# Reading a nanobody interface with adipose-secreted signaling protein

An asparagine in a loop of the target offers a binder two things at once: a backbone to pair with and an amide side chain to hydrogen-bond to. The target is adipose-secreted signaling protein from Pyroglyphidae, possibly a single domain of it, and the binder is a 113-residue nanobody whose third binding loop, CDR3, starts out against this asparagine.

Target sequence: MSSNNVHHHENRVQFAEENDNLEHNSEIQIQISNELVANIHLGFLQINYKYEIKFSFESNEMIENQFDLNNSCTNDCHAQIIEIRSISKSKDDSNDNNNDNGDKLFEHQLTAHLFAFKEKFLKQTVSLLPLNPQSNKVLTFIFNARVLGKDKGTPLLKNGIQSIGYCPDDDDDEL

Starting nanobody: DVQLQASGGGSVQAGGSLRLSCVASQNISNFVAMGWYRQVPGSQRERVALIGSRKIIIAGSVEGRFTISRDNAKNSIYLQMNNLKPEDSAVYYCRAFSTSAYWGQGTQVTVSS

Predicted complex (target, then binder):
């Protein structure tokens, strides 16, 4: 069993399953709830490094320029969303006149920065507030990582993650 | 389920001061941010001030005159408005952000010349 697992309830071994042969840990895993909360799993990072994280997800609504990237954070502020680009993926075979209700689909490509400031489990939550006062939507990203200490070697980063700096012992609260 | 109660509005002459208060029904340390917005008839609500965990934002039109603050023990935020101008006349609304955003009822501020 290649570990994709449904550890949740073991009274059925569902193997949704054969996809397991394709499992790679090289990709950032993202779970979306209600289209407003994204839980993002970064794998292993190294203590005191800053990272740029590029990831994407899909939804039915444009989010580029809809949220304030500068005024968000709910905890120690060691993560920040730098950029959001939304690209329409509507198919082009809607040949119709009355049409098109609807298959608006967007791919959102995001860039975030994160500082790995403590060892072991790291969780950083970033919430983006709407620019439009009429909107009540709050878009939240939860970054999860396992942070290796100095003596534990250099982690293999997932696709989309790259180091952008090292900040030992400095108090960089601006990230 | 989140209730925000704003108070402290009223009438004042230009140059005067007012202090708005907003009390939340829940522990405000759990909000991502809270702030004040204002609206004149015929316009959209505009952000006046916002206070988050590590950052305060003040609209340029009121910078230097308005100050936002937070008192977690009283579950409240405040807007101190000094050197008020007739242009500051509006209904002021408290707003809080968590997994969604919530509005309080407005309180009227009227500044006469």
């Amino acid at each position: 069993m290649s570990s994709n697992n449904v550890h949740h309830h073991e009274n059925r071994v569902q193997f949704a399953e054969e996809n397991d042969n394709l499992e790679h840990n090289s990709e950032i895993q993202i779970q979306i709830s209600n289209e407003l909360v994204a839980n993002i799993h970064l794998g292993f990072l190294q203590i005191n490094y800053k990272y740029e994280i590029k990831f994407s997800f899909e939804s039915n609504e444009m989010i580029e320029n809809q949220f304030d990237l500068n005024n968000s954070c709910t905890n120690d502020c060691h993560a920040q969303i730098i950029e959001i680009r939304s690209i329409s993926k509507s198919k082009d075979d809607s040949n119709d006149n009355n049409n098109d209700n609807g298959d608006k689909l967007f791919e959102h490509q995001l860039t975030a920065h994160l500082f790995a400031f403590k060892e072991k489990f790291l969780k950083q939550t970033v919430s983006l507030l709407p620019l439009n006062p009429q909107s009540n939507k709050v878009l939240t990203f939860i970054f999860n990582a396992r942070v290796l200490g100095k003596d534990k070697g250099t982690p293999l980063l997932k696709n989309g993650i790259q180091s952008i700096g090292y900040c030992p012992d400095d108090d960089d609260d601006e990230l | 389920d989140v209730q925000l109660q704003a108070s402290g509005g009223g009438s004042v002459q230009a140059g005067g001061s007012l202090r708005l208060s907003c009390v939340a029904s829940q522990n405000i340390s759990n909000f991502v941010a809270m702030g004040w917005y204002r609206q004149v008839p015929g316009s959209q609500r505009e952000r006046v001030a916002l206070i988050g965990s590590r950052k305060i934002i003040i609209a340029g039109s009121v910078e230097g005159r308005f100050t936002i603050s937070r008192d977690n023990a009283k579950n409240s935020i405040y807007l101190q408005m000094n050197n008020l101008k007739p242009e500051d006349s509006a209904v002021y609304y408290c707003r809080a952000f968590s997994t969604s955003a919530y509005w309080g009822q407005g309180t009227q501020v009227t500044v006469s010349s």

All structures here are models, and every effect on binding is computed from them rather than measured. Residues are numbered sequentially along each chain, not by an antibody scheme.

At the start, CDR3 meets the target loop running from Leu129 to Val138, which includes that asparagine, Asn136. CDR2 reaches target Asn70, Asn71, Cys77 and Leu129, while framework Arg47 forms a salt bridge with target Asp68. Each variant is built on, and compared with, the best design so far, called the baseline.

## 1. Leu50Ile and Ala101Met

In CDR2, Leu50 rests against target Leu129. In CDR3, Ala101 lies against target Asn136, and their backbones share a hydrogen bond.

The double mutation comes out far behind in the prediction and is dropped. The model finds no reliable placement for the nanobody. Either a reshaped side chain at 50 or a longer one at 101 could spoil the fit, and this variant cannot separate them.

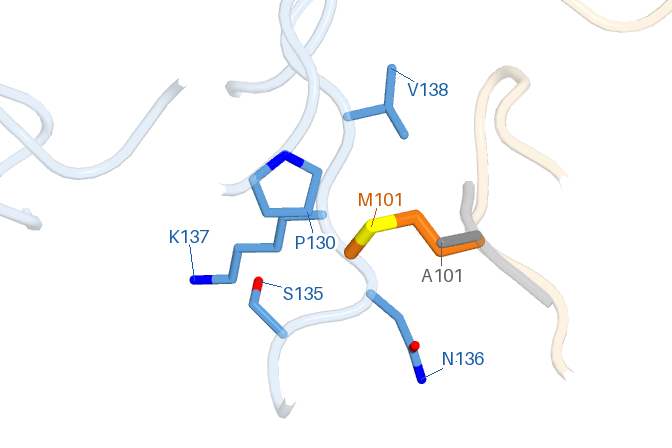
Ala101Met, overlaid on the earlier pose near target Pro130, Asn136 and Val138, with the old side chain gray, the new one orange and target residues blue. Throughout, dashed lines are the polar contacts of just the one model drawn; the discussion ignores those that don't recur across predictions.

## 2. Ile57Glu

Ile57 of CDR2 leans on target Asn71. Glutamate here is predicted to strengthen binding, and it joins the baseline.

Glu57 hydrogen-bonds to Asn71, plausibly suiting that polar amide better than a hydrocarbon does. The gain comes despite the like charge of target Asp68 nearby and the loss of binder Ser100's hydrogen bond to the target Asn136 backbone.

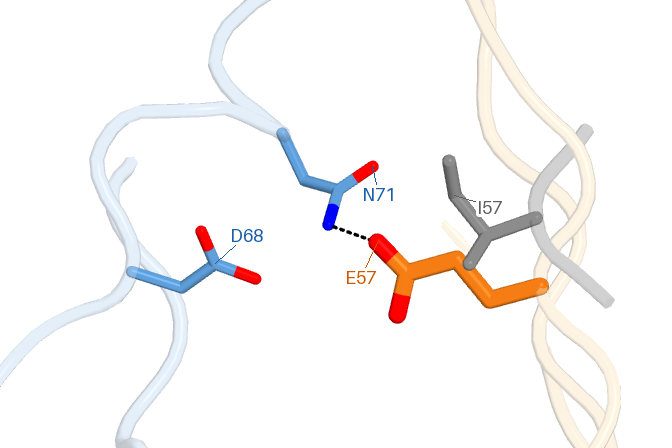
Ile57Glu beside target Asp68 and Asn71.

## 3. Ala101Glu

Binder Ala101, with only a methyl side chain, sits against target Asn136. The calculation strongly disfavors glutamate, so alanine stays.

No dependable binding arrangement emerges. A likely reading is that this close approach leaves little room for a longer side chain, or for the water that a carboxylate needs around it.

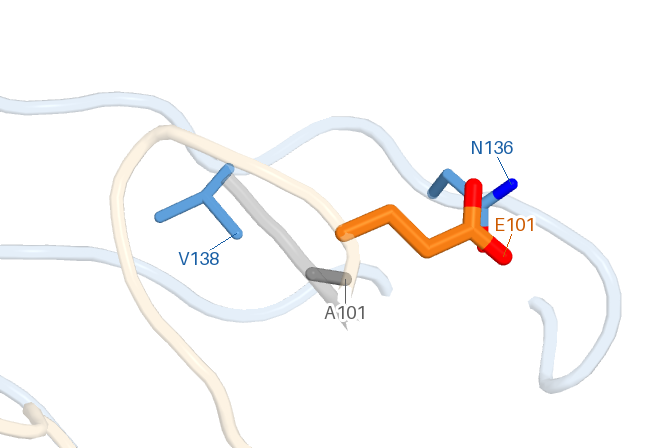
Ala101Glu, overlaid on the earlier pose, with target Asn136 and Val138.

## 4. Thr99Val

Thr99 in CDR3 only grazes target Val138 and Thr140. Valine leaves the prediction essentially level, and threonine is retained.

Val99 brushes the same residues and target Val37. Exchanging a hydroxyl for a methyl preserves the branched shape, and contacts this light probably do little to distinguish the two.

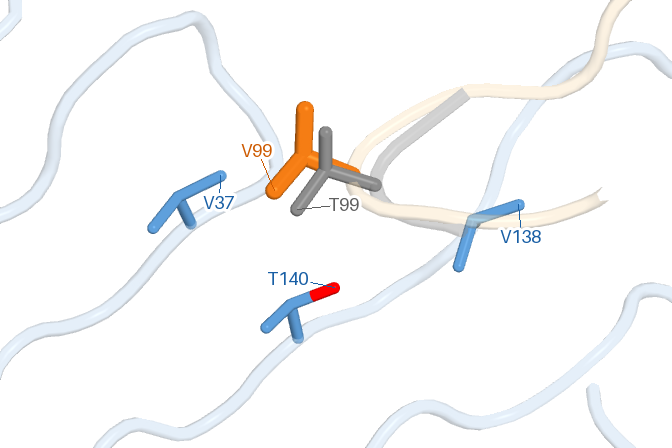
Thr99Val near target Val37, Val138 and Thr140.

## 5. Phe97Ile

The ring of Phe97, in CDR3, lies on target Leu129 and Pro130. Isoleucine underperforms badly in silico and is not kept.

The nanobody can no longer be placed with confidence. Isoleucine is still hydrophobic, which suggests that this nonpolar patch also calls for the breadth or flatness of a ring.

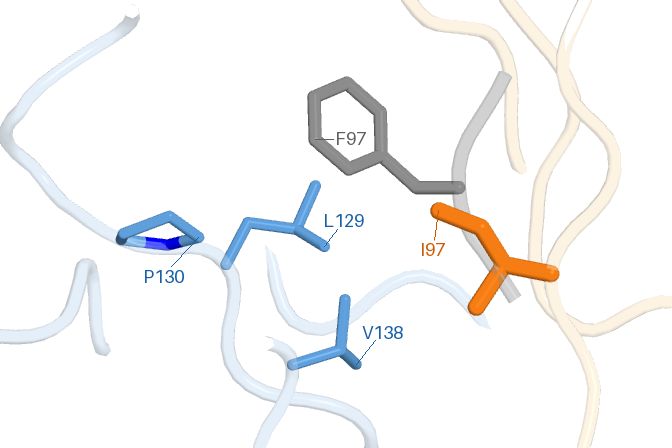
Phe97Ile with target Leu129, Pro130 and Val138.

## 6. Phe31Glu

Phe31 in CDR1 makes only glancing contact with target Thr74. The mutation is predicted to weaken binding, and the baseline stands.

Glu31 settles against target Asn75, but neighboring binder Val32 loses its packing with target Thr74 and Ser127. The phenylalanine may therefore matter indirectly, by holding CDR1 in shape.

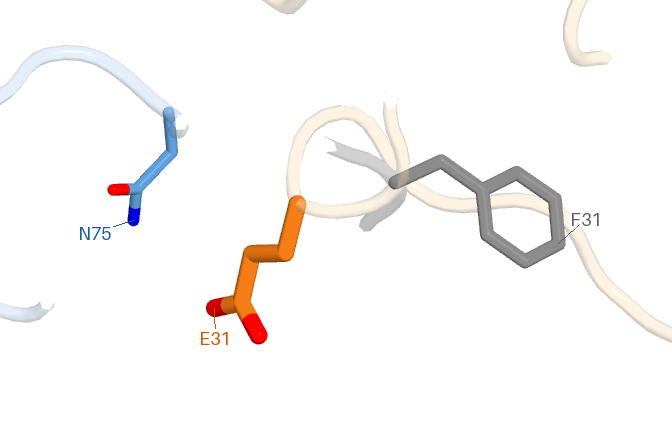
Phe31Glu next to target Asn75.

## 7. Ser29Leu and Ser100Tyr

Ser29 in CDR1 has no persistent contact with the target, while Ser100 in CDR3 skims target Asn136 and Val138. The pair comes out ahead in the prediction, and both mutations are carried forward.

Tyr100 now packs against Asn136, Leu29 still finds no steady partner, and binder Glu57 loses its hydrogen bond to target Asn71. The ring's added surface is a plausible source of the gain, but neither mutation is tested alone, so neither can take the credit.

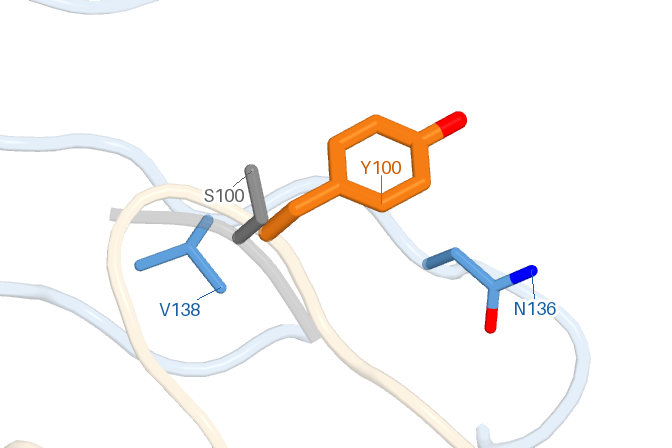
Ser100Tyr with target Asn136 and Val138.

## 8. Ala101Leu

Binder Ala101 touches target Asn136 and pairs with its backbone. Leucine is predicted to weaken binding greatly and is set aside.

Leu101 contacts target Pro130, Asn136 and Val138, but the backbone bond is gone and the nanobody shifts. Binder Gln44 and Arg54 find new partners, while binder Val32, Phe97 and Tyr100 lose their packing against target Ser127, Pro130 and Asn136, respectively. The larger side chain seems to make room for itself by displacing the rest of the interface.

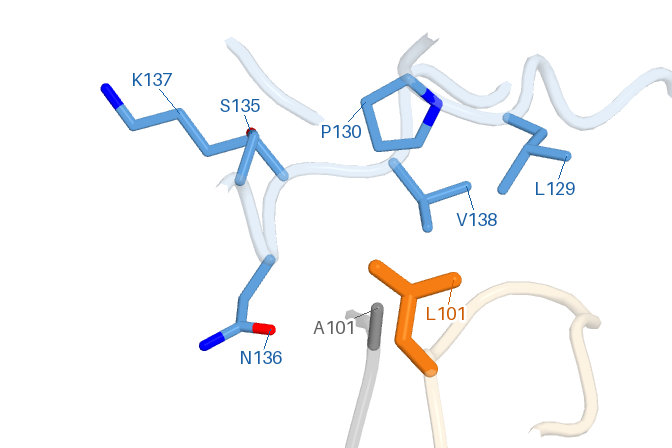
Ala101Leu among target Leu129, Pro130 and Ser135 through Val138.

## 9. Arg95Thr

Arg95 in CDR3 hydrogen-bonds to target Asn136 and to the backbone of target Pro133 and Ser135. Threonine falls far behind in the prediction, so arginine remains.

Thr95 makes no lasting target contact. Binder Ser53 gains packing against target Asn75, while binder Tyr100 comes away from Asn136. Threonine is probably too short to replace arginine, whose long arm delivers hydrogen-bond donors to the loop's carbonyl oxygens.

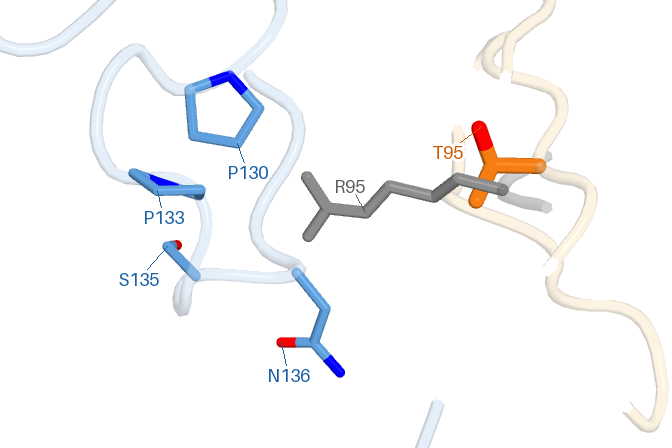
Arg95Thr with target Pro130, Pro133, Ser135 and Asn136.

## 10. Arg95Tyr

The same binder arginine, bonded to target Pro133, Ser135 and Asn136, now becomes tyrosine. This variant is heavily disfavored by the calculation and is discarded.

Tyr95 lies against target Leu129 instead, and the nanobody moves. Framework Tyr37 and Gln44 gain contacts, but binder Val32 and Leu50 lose theirs with target Ser127 and Leu129. Bulk apparently cannot stand in for arginine's hydrogen bonds to the loop.

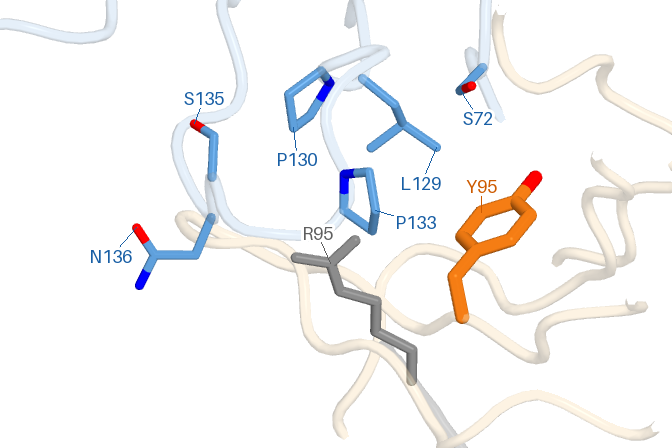
Arg95Tyr near target Ser72, Leu129, Pro130, Pro133, Ser135 and Asn136.

## 11. Phe97Asp

In the current baseline, binder Phe97 covers target Leu129, Pro130 and Val138. With aspartate, the design underperforms in silico by a wide margin, and phenylalanine stays.

The model yields no trustworthy complex. The mutation presumably both removes nonpolar packing and brings a charge to a patch that cannot compensate for its lost water.

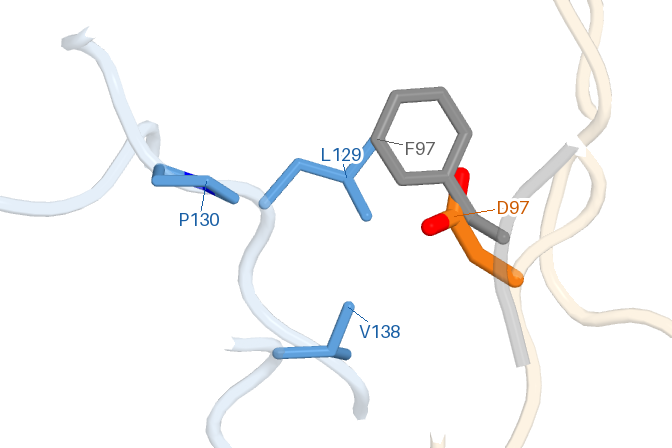
Phe97Asp with target Leu129, Pro130 and Val138.

## 12. Val32Ile

Val32 of CDR1 nestles against target Cys73 and Ser127. The calculation has no real preference between isoleucine and valine, so the baseline is unchanged.

Ile32 touches target Thr74 and Ser127, and framework Trp103 gains contact with target Pro133. The site appears to accept an extra carbon without rewarding it.

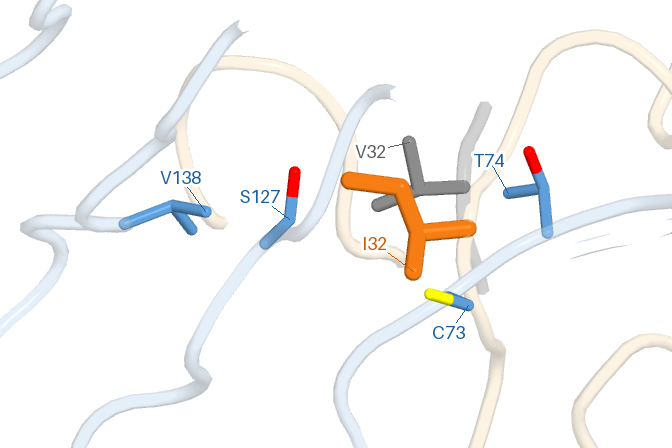
Val32Ile beside target Cys73, Thr74, Ser127 and Val138.

## 13. Val32His

Histidine now replaces binder Val32, the neighbor of target Cys73 and Ser127. It comes out behind in the prediction and is not adopted.

His32 both touches and hydrogen-bonds to Ser127, and binder Tyr100 gains a hydrogen bond to target Asn136. These contacts do not explain the decline. Possibly a polar ring is harder to bury here than an aliphatic group.

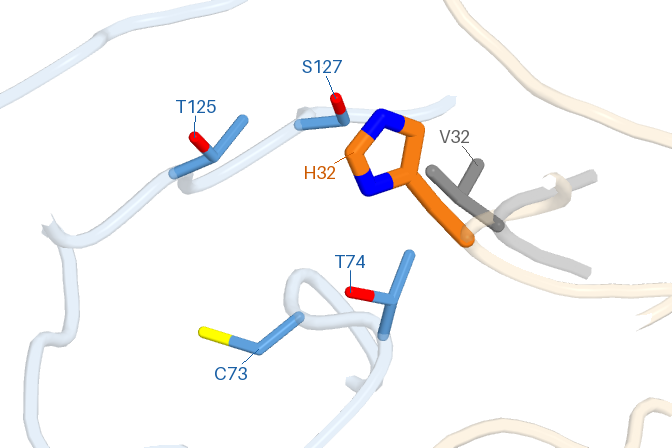
Val32His beside target Cys73, Thr74, Thr125 and Ser127.

## 14. Ala101Tyr

Binder Ala101 lies backbone to backbone with target Asn136. Tyrosine is predicted to weaken binding sharply, and alanine is kept.

No convincing placement is found. Charged, aliphatic and aromatic replacements have now all fared poorly, so their shared feature, greater size, is the likely cause.

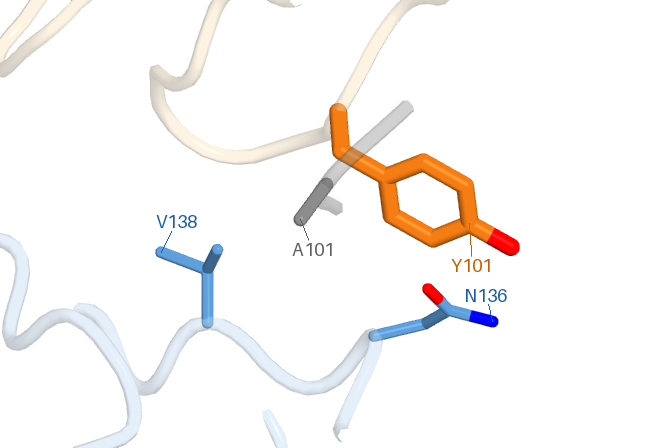
Ala101Tyr with target Asn136 and Val138.

## 15. Arg95Ser

Binder Arg95 ties CDR3 to target Pro133, Ser135 and Asn136. Serine underperforms in silico, though less severely than threonine or tyrosine, and the baseline holds.

Ser95 has no stable contact with the target, but framework Arg45 picks up a hydrogen bond to the Pro133 backbone. Another arginine taking over part of the job may soften the loss.

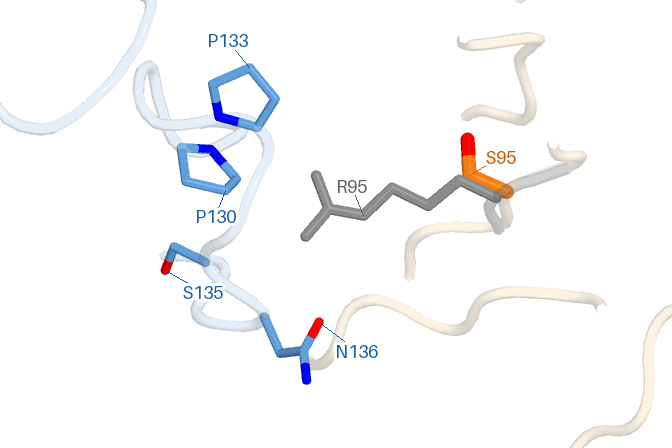
Arg95Ser with target Pro130, Pro133, Ser135 and Asn136.

## 16. Phe97Leu

Leucine takes the place of binder Phe97, which spans target Leu129, Pro130 and Val138. The calculation strongly disfavors the change, and the ring is retained.

The binding arrangement becomes uncertain. Since neither leucine nor isoleucine substitutes, the size and shape of phenylalanine seem to matter beyond its hydrophobicity.

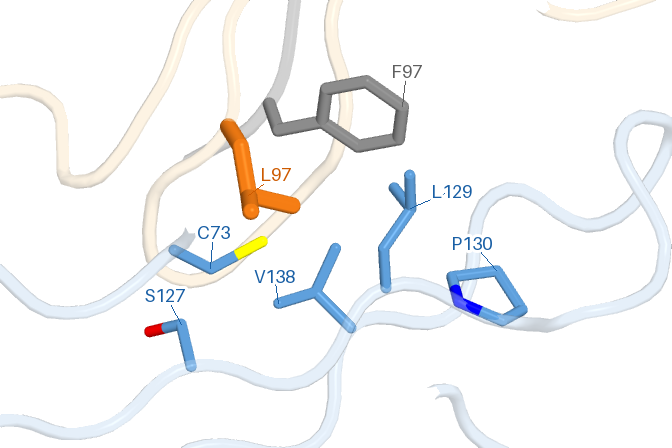
Phe97Leu among target Cys73, Ser127, Leu129, Pro130 and Val138.

## 17. Leu50Arg and Tyr100Phe

Binder Leu50 contacts target Leu129, and binder Tyr100 rests on target Asn136. Together the mutations land far behind in the prediction, and neither is kept.

The model cannot settle on a complex. Putting a long, charged side chain against a leucine looks more disruptive than removing a hydroxyl, but the two effects are not separated.

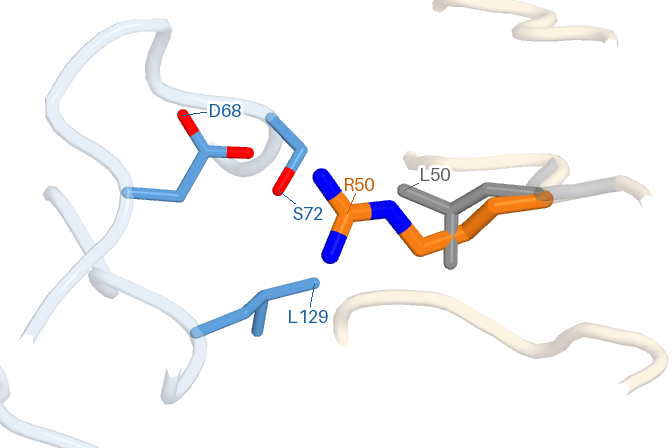
Leu50Arg, overlaid on the earlier pose, with target Asp68, Ser72 and Leu129.

## 18. Thr99Met

In this baseline, binder Thr99 leans against Val37 on a target strand. Methionine outperforms it in silico and is carried forward.

Met99 forms a backbone-to-backbone hydrogen bond with target Val138. Binder Tyr100 moves from target Asn136 to Leu36, and binder Trp103 trades a hydrogen bond with Asn136 for packing against target Pro133. The benefit may be indirect: unlike threonine and valine, methionine does not branch next to the backbone, which could let CDR3 settle differently.

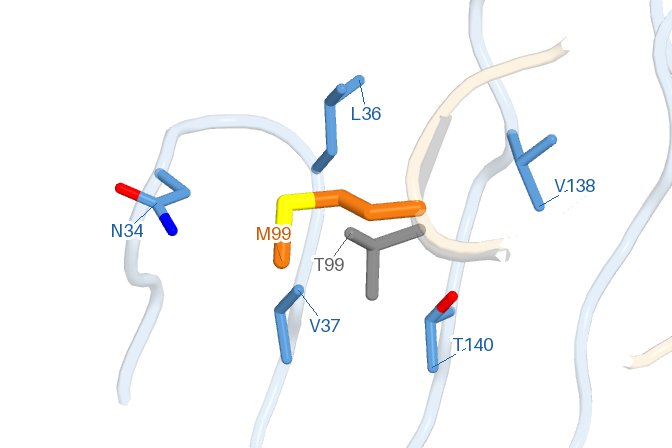
Thr99Met near target Asn34, Leu36, Val37, Val138 and Thr140.

## What this target wants from a binder

The best design carries Ser29Leu, Ile57Glu, Thr99Met and Ser100Tyr. It comes out far ahead of the starting nanobody in the prediction, with a confidently modelled interface.

Final nanobody: DVQLQASGGGSVQAGGSLRLSCVASQNILNFVAMGWYRQVPGSQRERVALIGSRKIEIAGSVEGRFTISRDNAKNSIYLQMNNLKPEDSAVYYCRAFSMYAYWGQGTQVTVSS

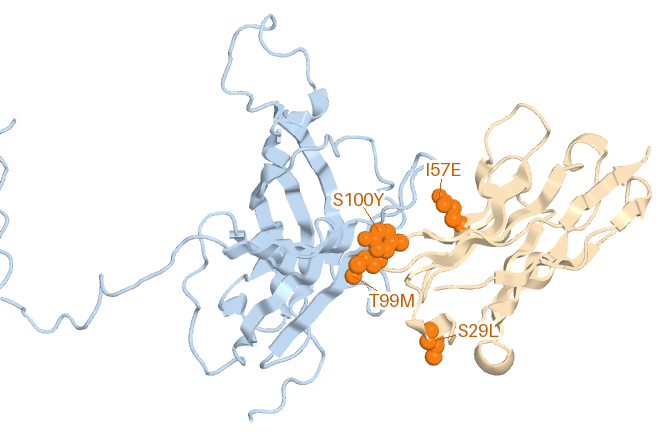
The final complex, with the target pale blue, the nanobody pale orange and the side chains that differ from the start as orange spheres.

The predictions favor a CDR3 fitted closely to the target loop from Leu129 to Val138. On the binder, that means arginine at 95 to reach backbone carbonyls, phenylalanine at 97 to cover the nonpolar patch, and a small alanine at 101 to allow backbone pairing with target Asn136.

Around this core, they favor Glu57 as a polar partner for target Asn71, Met99 beside target Val138, and Tyr100 together with Leu29. Binder position 32 accepts valine or isoleucine. Leu50 is reasonably left alone, although it is changed only in double mutations.

The calculations argue against enlarging binder Ala101, replacing Arg95, exchanging the Phe97 ring for an aliphatic or acidic side chain, and placing glutamate at 31 or histidine at 32. In these models, new contacts elsewhere do not make up for disturbing the hold on the target loop.